# Fitting a minibinder to a bacterial FMN-binding protein

How do you cover a surface that is both oily and charged? This site on an FMN-binding protein from Pseudomonadota mixes tryptophan and leucine with arginine, lysine and exposed backbone. Burying nonpolar groups is favorable, but polar groups that lose their water need new partners.

Target sequence: MLASTGWSYTADEKLKIESFLAQQFKQQTPKPARLWVNAEIKAGISKILSRPSNQLNYRYWQAQGKTIWLLDELGKERDITTAVVVKNNQIAAIKVIVYRESRGGEVQVPWFTDQFVGVQSGTNWQRNIDSISGATLSVNAMKKQAELALFLNEQLP

Starting minibinder, 92 residues: MSSSSLSSVSASVNELLDGEQSEIPLRVGDDDDDDDDEVIVFTIEEFLSIMENISDNLKDGKYRFQDEEDRIIVKAFKEFYGLIKKELKKKQ

Co-folded model of the target and the binder:
């Protein structure tokens, strides 16, 4: 019962996730689905993250012509939980759902997150996404999450 | 995964190894209510590739579930993989 009870997120975090999904799907949130990582996908993920992949699957919600990926990536010392909305093989939105540190939270603001809208796989992230002074690690995590979401979406049938 | 679900999986393995099917519909869930079962469809090649990743991560103890309910699915995957290996030995 102990390690197998419920989600990896706190109750408050789950509410934030559910609220965003409800907003995005106009209160018609589909059932979550899973993309299981195989050897080919693992190689791509590890390249994007610049580290070995250790996640067995990725959760997504797909309806209304779009897919939403829920991703966790280390910022400086804690994970940043981000939802990435993909439509027509482009980022339609990127939203920080949970930010867990005292510094670097500027990645949450619209002037930064709006830069991701319309971005496609293979973009020059350094050229196309302006960084934030003092938040480099969180900015890098957001870029990784954006690239990863586009890659994972390409693996769907 | 229950014993009933595992019996269904064993029948699917024989069909794949005899060349009668190219894809595996793996049923995962509680035996008491088949309506709640999740059916996961993949080719034998996709499954073996997934199992390679799962096995590597399990050996290292450095793996992550995004959904704790995935433990049930991983258990079913491990059992199905064992059946594949058993049937392949019979064909040697």
């Amino acid at each position: 019962m102990l390690a197998s009870t419920g989600w990896s997120y706190t109750a408050d975090e789950k509410l934030k996730i559910e609220s965003f999904l409800a907003q995005q799907f106009k209160q018609q949130t589909p059932k979550p689905a899973r993309l299981w990582v195989n050897a080919e996908i693992k190689a791509g993920i590890s390249k994007i993250l610049s580290r070995p992949s250790n996640q067995l699957n990725y959760r997504y919600w797909q309806a209304q012509g779009k897919t939403i990926w829920l991703l966790d990536e280390l910022g400086k010392e804690r994970d940043i939980t981000t939802a990435v909305v993909v439509k027509n093989n482009q980022i339609a939105a990127i939203k920080v759902i949970v930010y867990r540190e005292s510094r670097g939270g500027e990645v949450q603001v619209p002037w930064f997150t709006d830069q991701f809208v319309g971005v496609q796989s293979g973009t020059n992230w350094q050229r196309n996404i302006d960084s934030i002074s003092g938040a480099t690690l969180s900015v890098n995590a957001m870029k990784k999450q954006a690239e990863l979401a586009l890659f994972l979406n390409e693996q769907l049938p | 995964m229950s014993s009933s679900s595992l019996s269904s999986v064993s029948a699917s393995v024989n069909e794949l190894l005899d060349g009668e099917q190219s894809e595996i519909p793996l049923r995962v869930g509680d035996d008491d209510d088949d309506d709640d079962d999740e059916v996961i469809v993949f080719t034998i090649e996709e499954f073996l590739s997934i199992m390679e990743n799962i096995s590597d991560n399990l050996k290292d103890g450095k793996y992550r579930f995004q959904d704790e309910e995935d433990r049930i699915i991983v258990k079913a995957f491990k059992e199905f993989y064992g059946l594949i290996k058993k049937e392949l030995k019979k064909k040697q």

All structures and binding effects here are model predictions, and experiments might disagree. Each round edits the baseline, the best design so far, and is compared with it.

## 1. Q66R/E68V

Is the Q66R/E68V variant a poorer binder than the baseline?

Prediction: Yes, a poorer binder. The binder's loop residue Gln66 hydrogen-bonds to the backbone of target Arg59 and Leu70, while its Glu68, in helix 3, rests against target Gly6. The variant has no reliable docked position. Added positive charge near Arg59 may be unwelcome, but the two edits cannot be separated.

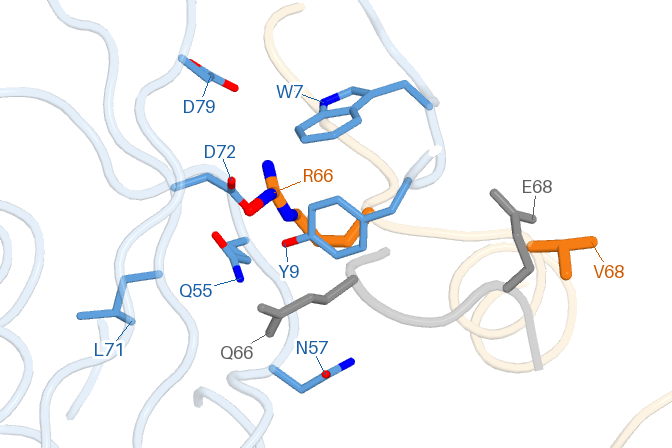
Q66R/E68V with target residues including Trp7, Asn57 and Asp79; in the close-ups, old side chains are gray, new ones orange and target residues blue. The close-ups each come from a single predicted structure, whose polar contacts are dashed; the text goes by what most predictions agree on, which may be fewer bonds.

## 2. D70M

Does D70M improve binding, or is it a liability?

Prediction: It's a liability. The binder's Asp70, in helix 3, makes a salt bridge with target Arg34 and a hydrogen bond with target Asn57. Methionine cannot replace that polar chemistry, which may explain why the complex becomes uncertain.

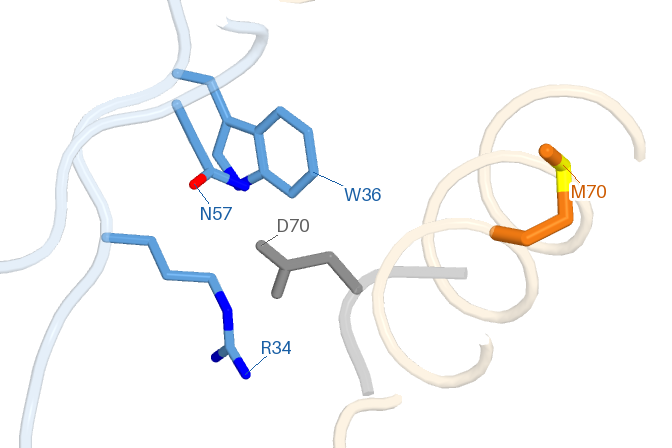
D70M laid onto the earlier design's pose, with target Arg34, Trp36 and Asn57.

## 3. E38K/R71V

Does the E38K/R71V variant lose affinity for the target?

Prediction: No, affinity is about the same. Reversing the charge of the binder's Glu38, in strand 3, removes a salt bridge to target Arg34, apparently a dispensable one. At position 71 in helix 3, neither arginine nor valine makes lasting contact. The baseline stays.

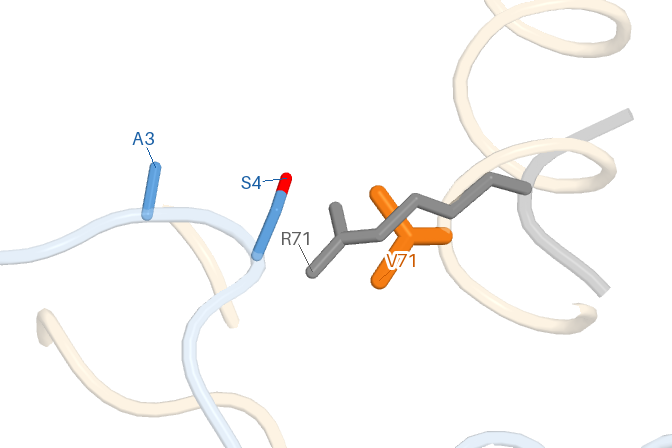
R71V with target Ala3 and Ser4.

## 4. V9I/D37N

Is the V9I/D37N variant a poorer binder?

Prediction: No, an equivalent one. Binder positions 9, in strand 1, and 37, in a loop, have no persistent target contact before or after these conservative edits. Neither is kept.

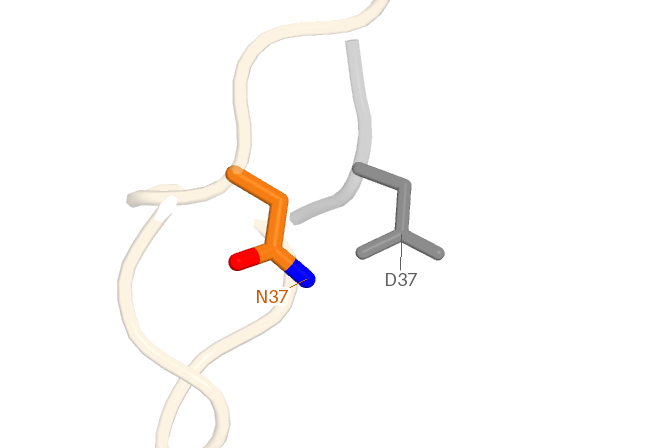
D37N, with no target residue close enough to draw.

## 5. F65Y/E69D

Does F65Y/E69D help binding or hinder it?

Prediction: Neither; it's neutral. In the binder's loop, Tyr65 lies against target Leu56 as phenylalanine does, preserving an aromatic contact. Either acid at position 69, in helix 3, only grazes target Arg34. A new salt bridge from binder Asp56 to target Lys42 brings no net benefit, and the baseline stands.

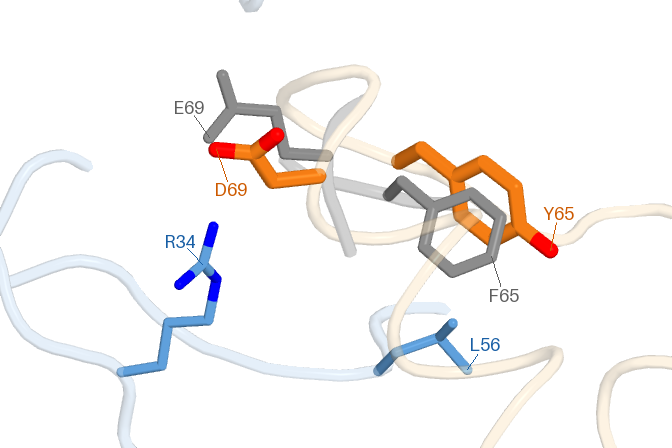
F65Y/E69D with target Arg34 and Leu56.

## 6. I50H/Y63W

Does the I50H/Y63W variant lose affinity?

Prediction: Yes, affinity is lost. In the baseline, Ile50 of helix 2 sits against target Trp36 and Asn38, and the loop's Tyr63 meets target Leu56. The variant cannot be docked with confidence. Histidine's polarity or tryptophan's bulk could disturb that packing; neither is tested alone.

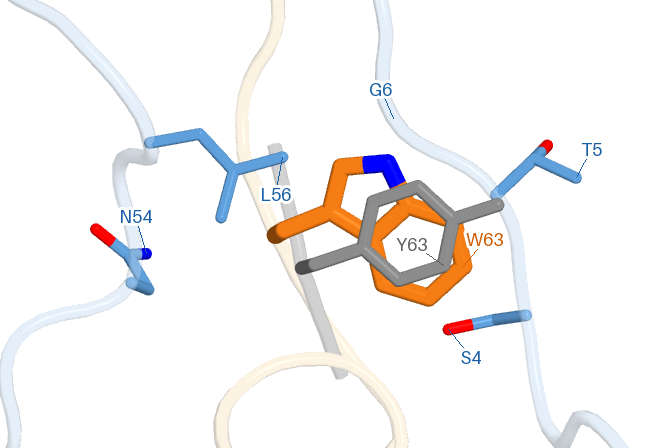
Y63W with target residues including Gly6, Asn54 and Leu56.

## 7. S49D

Is the S49D variant a poorer binder?

Prediction: No, it is comparable. In helix 2, Ser49 hydrogen-bonds to the backbone of target Ala39, whereas aspartate leans on target Asn38. Binder Asn57 also gains a hydrogen bond to target Lys42, so the changes may balance. Serine stays.

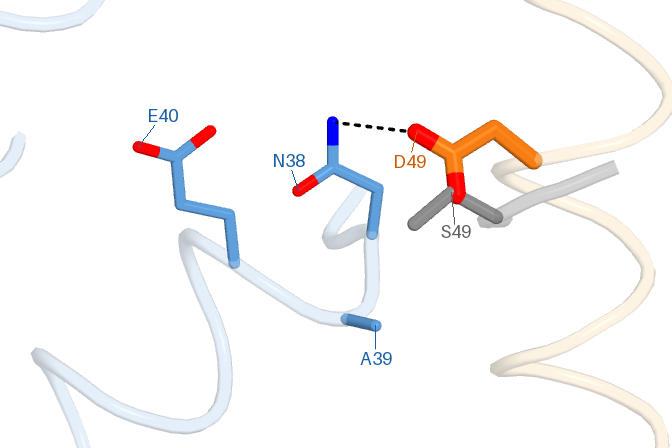
S49D with target Asn38, Ala39 and Glu40.

## 8. D60E/F77M

Does D60E/F77M improve binding, or is it a liability?

Prediction: It improves binding. Met77, in helix 3, takes over phenylalanine's contact with target Trp36, while loop position 60 makes no regular contact with either acid. Flexible methionine may fit the ring better, but neither edit is isolated. Elsewhere, binder Asn57 bonds to target Lys42 and several contacts vanish, including binder Phe65 with target Leu56, so the contacts give no clear explanation. Both edits enter the baseline.

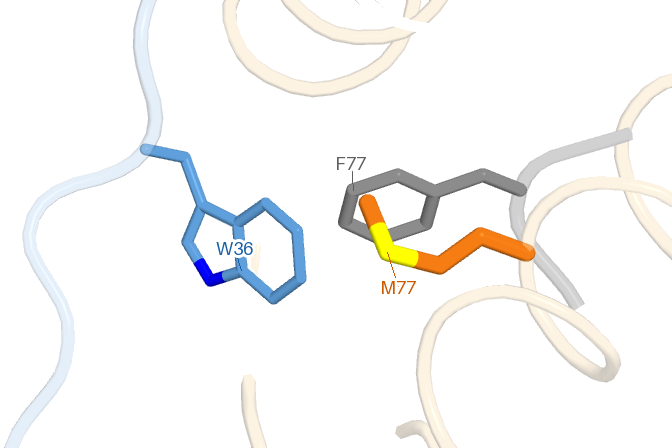
F77M with target Trp36.

## 9. R71Y

Does the R71Y variant lose affinity?

Prediction: No, it gains a great deal. Where the binder's Arg71 has no stable partner, tyrosine settles against target Trp7, and binder Ser49 recovers its bond to the target's Ala39 backbone. A broad aromatic ring probably buries tryptophan surface that neither arginine nor the short valine of round 3 engages. Tyr71 is carried forward.

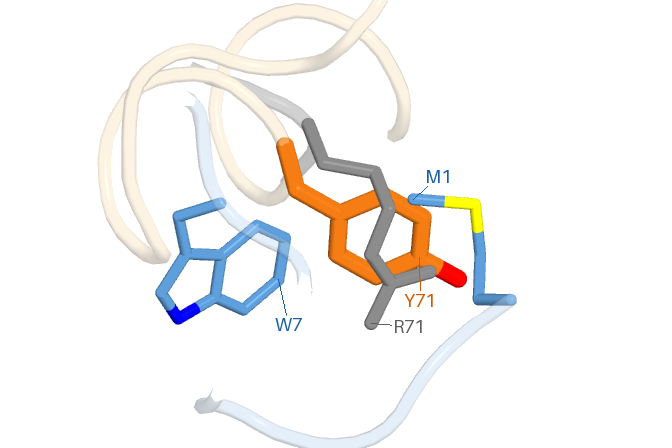
R71Y with target Met1 and Trp7.

## 10. F42L

Is the F42L variant a poorer binder?

Prediction: Yes, it is weaker. The binder's Phe42, in strand 3, touches target Trp36, and leucine loses that contact, presumably because it is smaller. Binder Asn57 gains hydrogen bonds to target Lys42 and the backbone of Asn54 and Gln55, but these do not compensate. Phenylalanine stays.

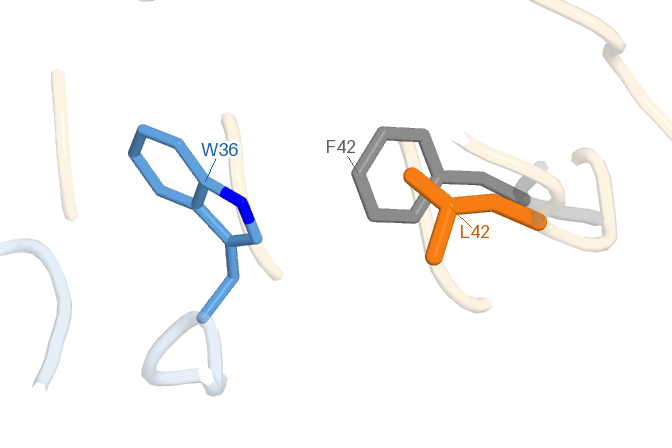
F42L with target Trp36.

## 11. S5I/D70E

Is S5I/D70E an improvement or a liability?

Prediction: An improvement. Binder position 5, in strand 1, has no sustained target contact either way. Glu70 gives up aspartate's salt bridge to target Arg34, but keeps the hydrogen bond to target Asn57 and now packs against that residue. The longer acid may fit better while retaining negative charge near the arginine, although S5I could also contribute. Both edits join the baseline.

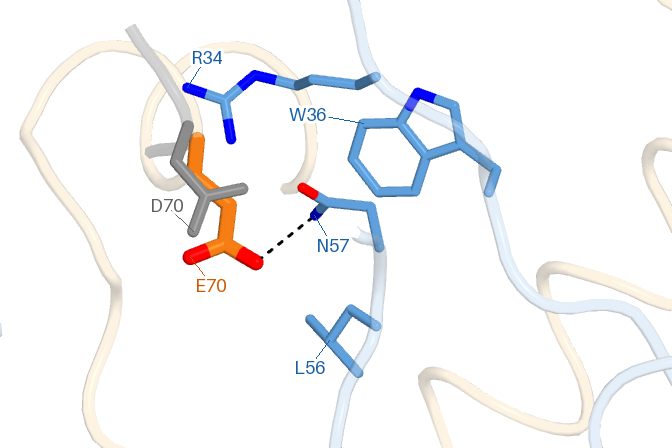
D70E with target Arg34, Trp36, Leu56 and Asn57.

## 12. L88K

Does the L88K variant lose affinity?

Prediction: No, affinity is essentially preserved. Position 88, late in the binder's helix 3, lies away from the interface as either leucine or lysine. Binder Arg64 loses a hydrogen bond to the target's Trp7 backbone at little apparent cost. The baseline is unchanged.

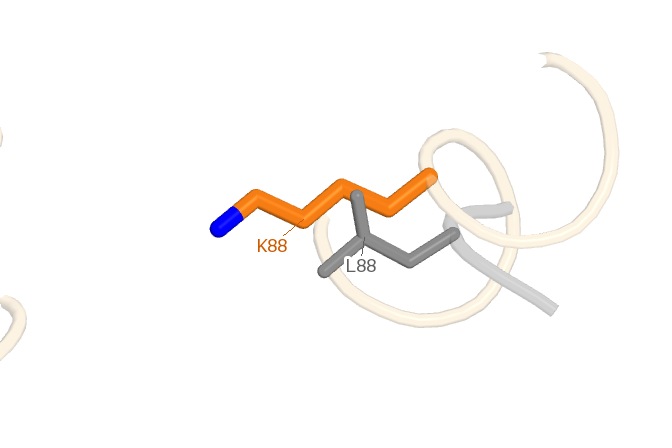
L88K, with no target residue near enough to show.

## 13. N53S/I54S

Is the N53S/I54S variant a poorer binder?

Prediction: Yes, it binds less well. In helix 2, Asn53 contacts target Val37 and hydrogen-bonds to Lys42 and the Gln55 backbone, while Ile54 nestles against target Trp36 and Leu56. Ser53 touches target Ala39 and makes a backbone bond to Lys42, but Ser54 only brushes Val37 and Leu56. Binder Asp56 also loses its salt bridge to Lys42. Together, the two small serines probably leave this patch underfilled.

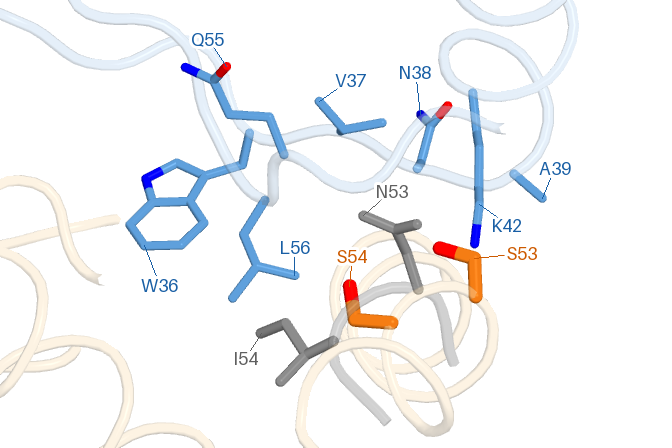
N53S/I54S with target residues including Trp36, Val37, Lys42 and Leu56.

## 14. E46N/F65P

Does E46N/F65P improve binding, or is it a liability?

Prediction: It's a severe liability. Asn46, in helix 2, adds a hydrogen bond to target Asn38 where glutamate has no fixed partner. In the baseline, however, the binder's Phe65 now lies against target Trp7 and makes a backbone-to-backbone hydrogen bond with Ser8. Proline loses both and merely skims target Gly6. Lacking an aromatic ring and a backbone NH, it is the likelier cause, though it is not tested alone.

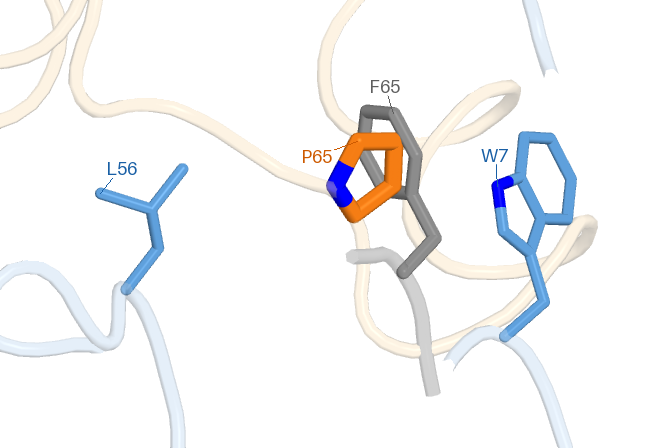
F65P with target Trp7 and Leu56.

## 15. F65K

Does the F65K variant lose affinity?

Prediction: Yes, a large amount. Unlike proline, lysine has a backbone NH, yet binder Lys65 also loses the bond to target Ser8 and hardly meets Trp7. The salt bridge from binder Asp56 to target Lys42 goes too. With tyrosine tolerated in round 5, this suggests that an aromatic ring holds the loop against the target.

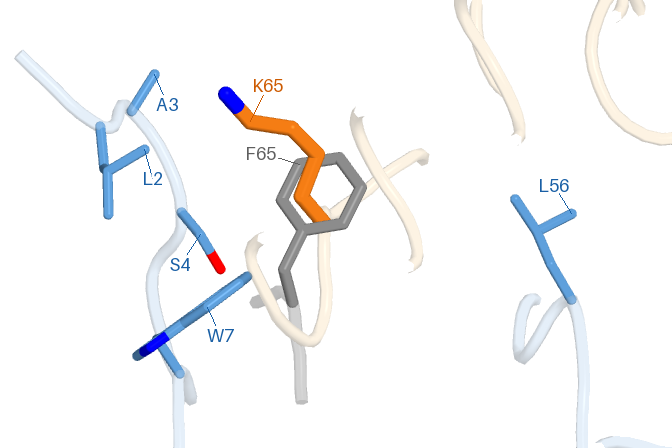
F65K with target residues including Leu2, Trp7 and Leu56.

## 16. E70Q

Is the E70Q variant a poorer binder?

Prediction: Yes, far poorer. Binder Gln70 keeps glutamate's contacts with target Asn57 and also touches Arg34, while binder Gln66 loses its side-chain hydrogen bond to that asparagine. These small shifts hardly explain the drop. Charge is a plausible reason: near target Arg34 and Arg59, aspartate and glutamate both serve, whereas neutral glutamine and methionine both fare worse.

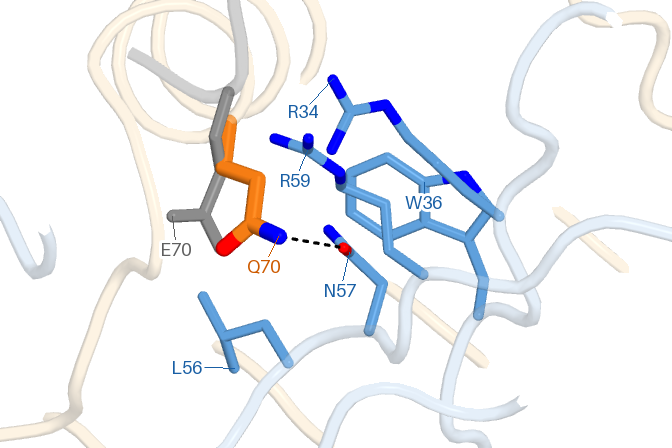
E70Q with target Arg34, Trp36, Leu56, Asn57 and Arg59.

## What this target wants

The best design comes from round 11 and carries S5I/D60E/D70E/R71Y/F77M. It has a confidently modelled interface and is predicted to bind far better than the start.

Final sequence: MSSSILSSVSASVNELLDGEQSEIPLRVGDDDDDDDDEVIVFTIEEFLSIMENISDNLKEGKYRFQDEEEYIIVKAMKEFYGLIKKELKKKQ

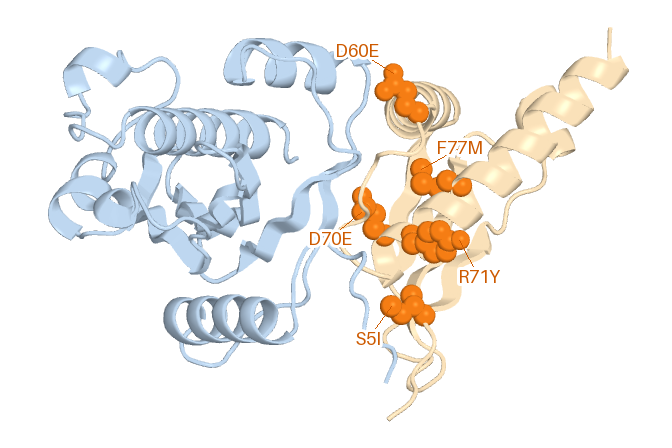
The final complex, with the target pale blue, the binder pale orange and side chains that differ from the start as orange spheres.

The predictions favor covering both target tryptophans. Trp7 takes aromatic rings at binder positions 65 and 71, each supported by a single edit. Trp36 prefers phenylalanine to leucine at binder position 42 and is also met by the binder's nonpolar Ile50, Ile54, Ile73, Val74 and Met77, whose individual contributions are less certain. Binder Ile54 and Tyr63 cover target Leu56.

Beside these patches, the predictions favor an acid at binder position 70, probably glutamate, next to target Asn57 and near the arginines. In the final model, binder Asp67 pairs with target Arg34 and Arg59, Glu69 with Arg34, and Asp56 with Lys42. Binder Asn53, Arg64 and Gln66 add hydrogen bonds to the target's backbone.

The predictions argue against neutralizing position 70, removing the ring at 65 or 42, and shrinking 53 and 54 together. The pairs Q66R/E68V and I50H/Y63W are also disfavored, and extra hydrogen bonds do not reliably make up for lost aromatic packing.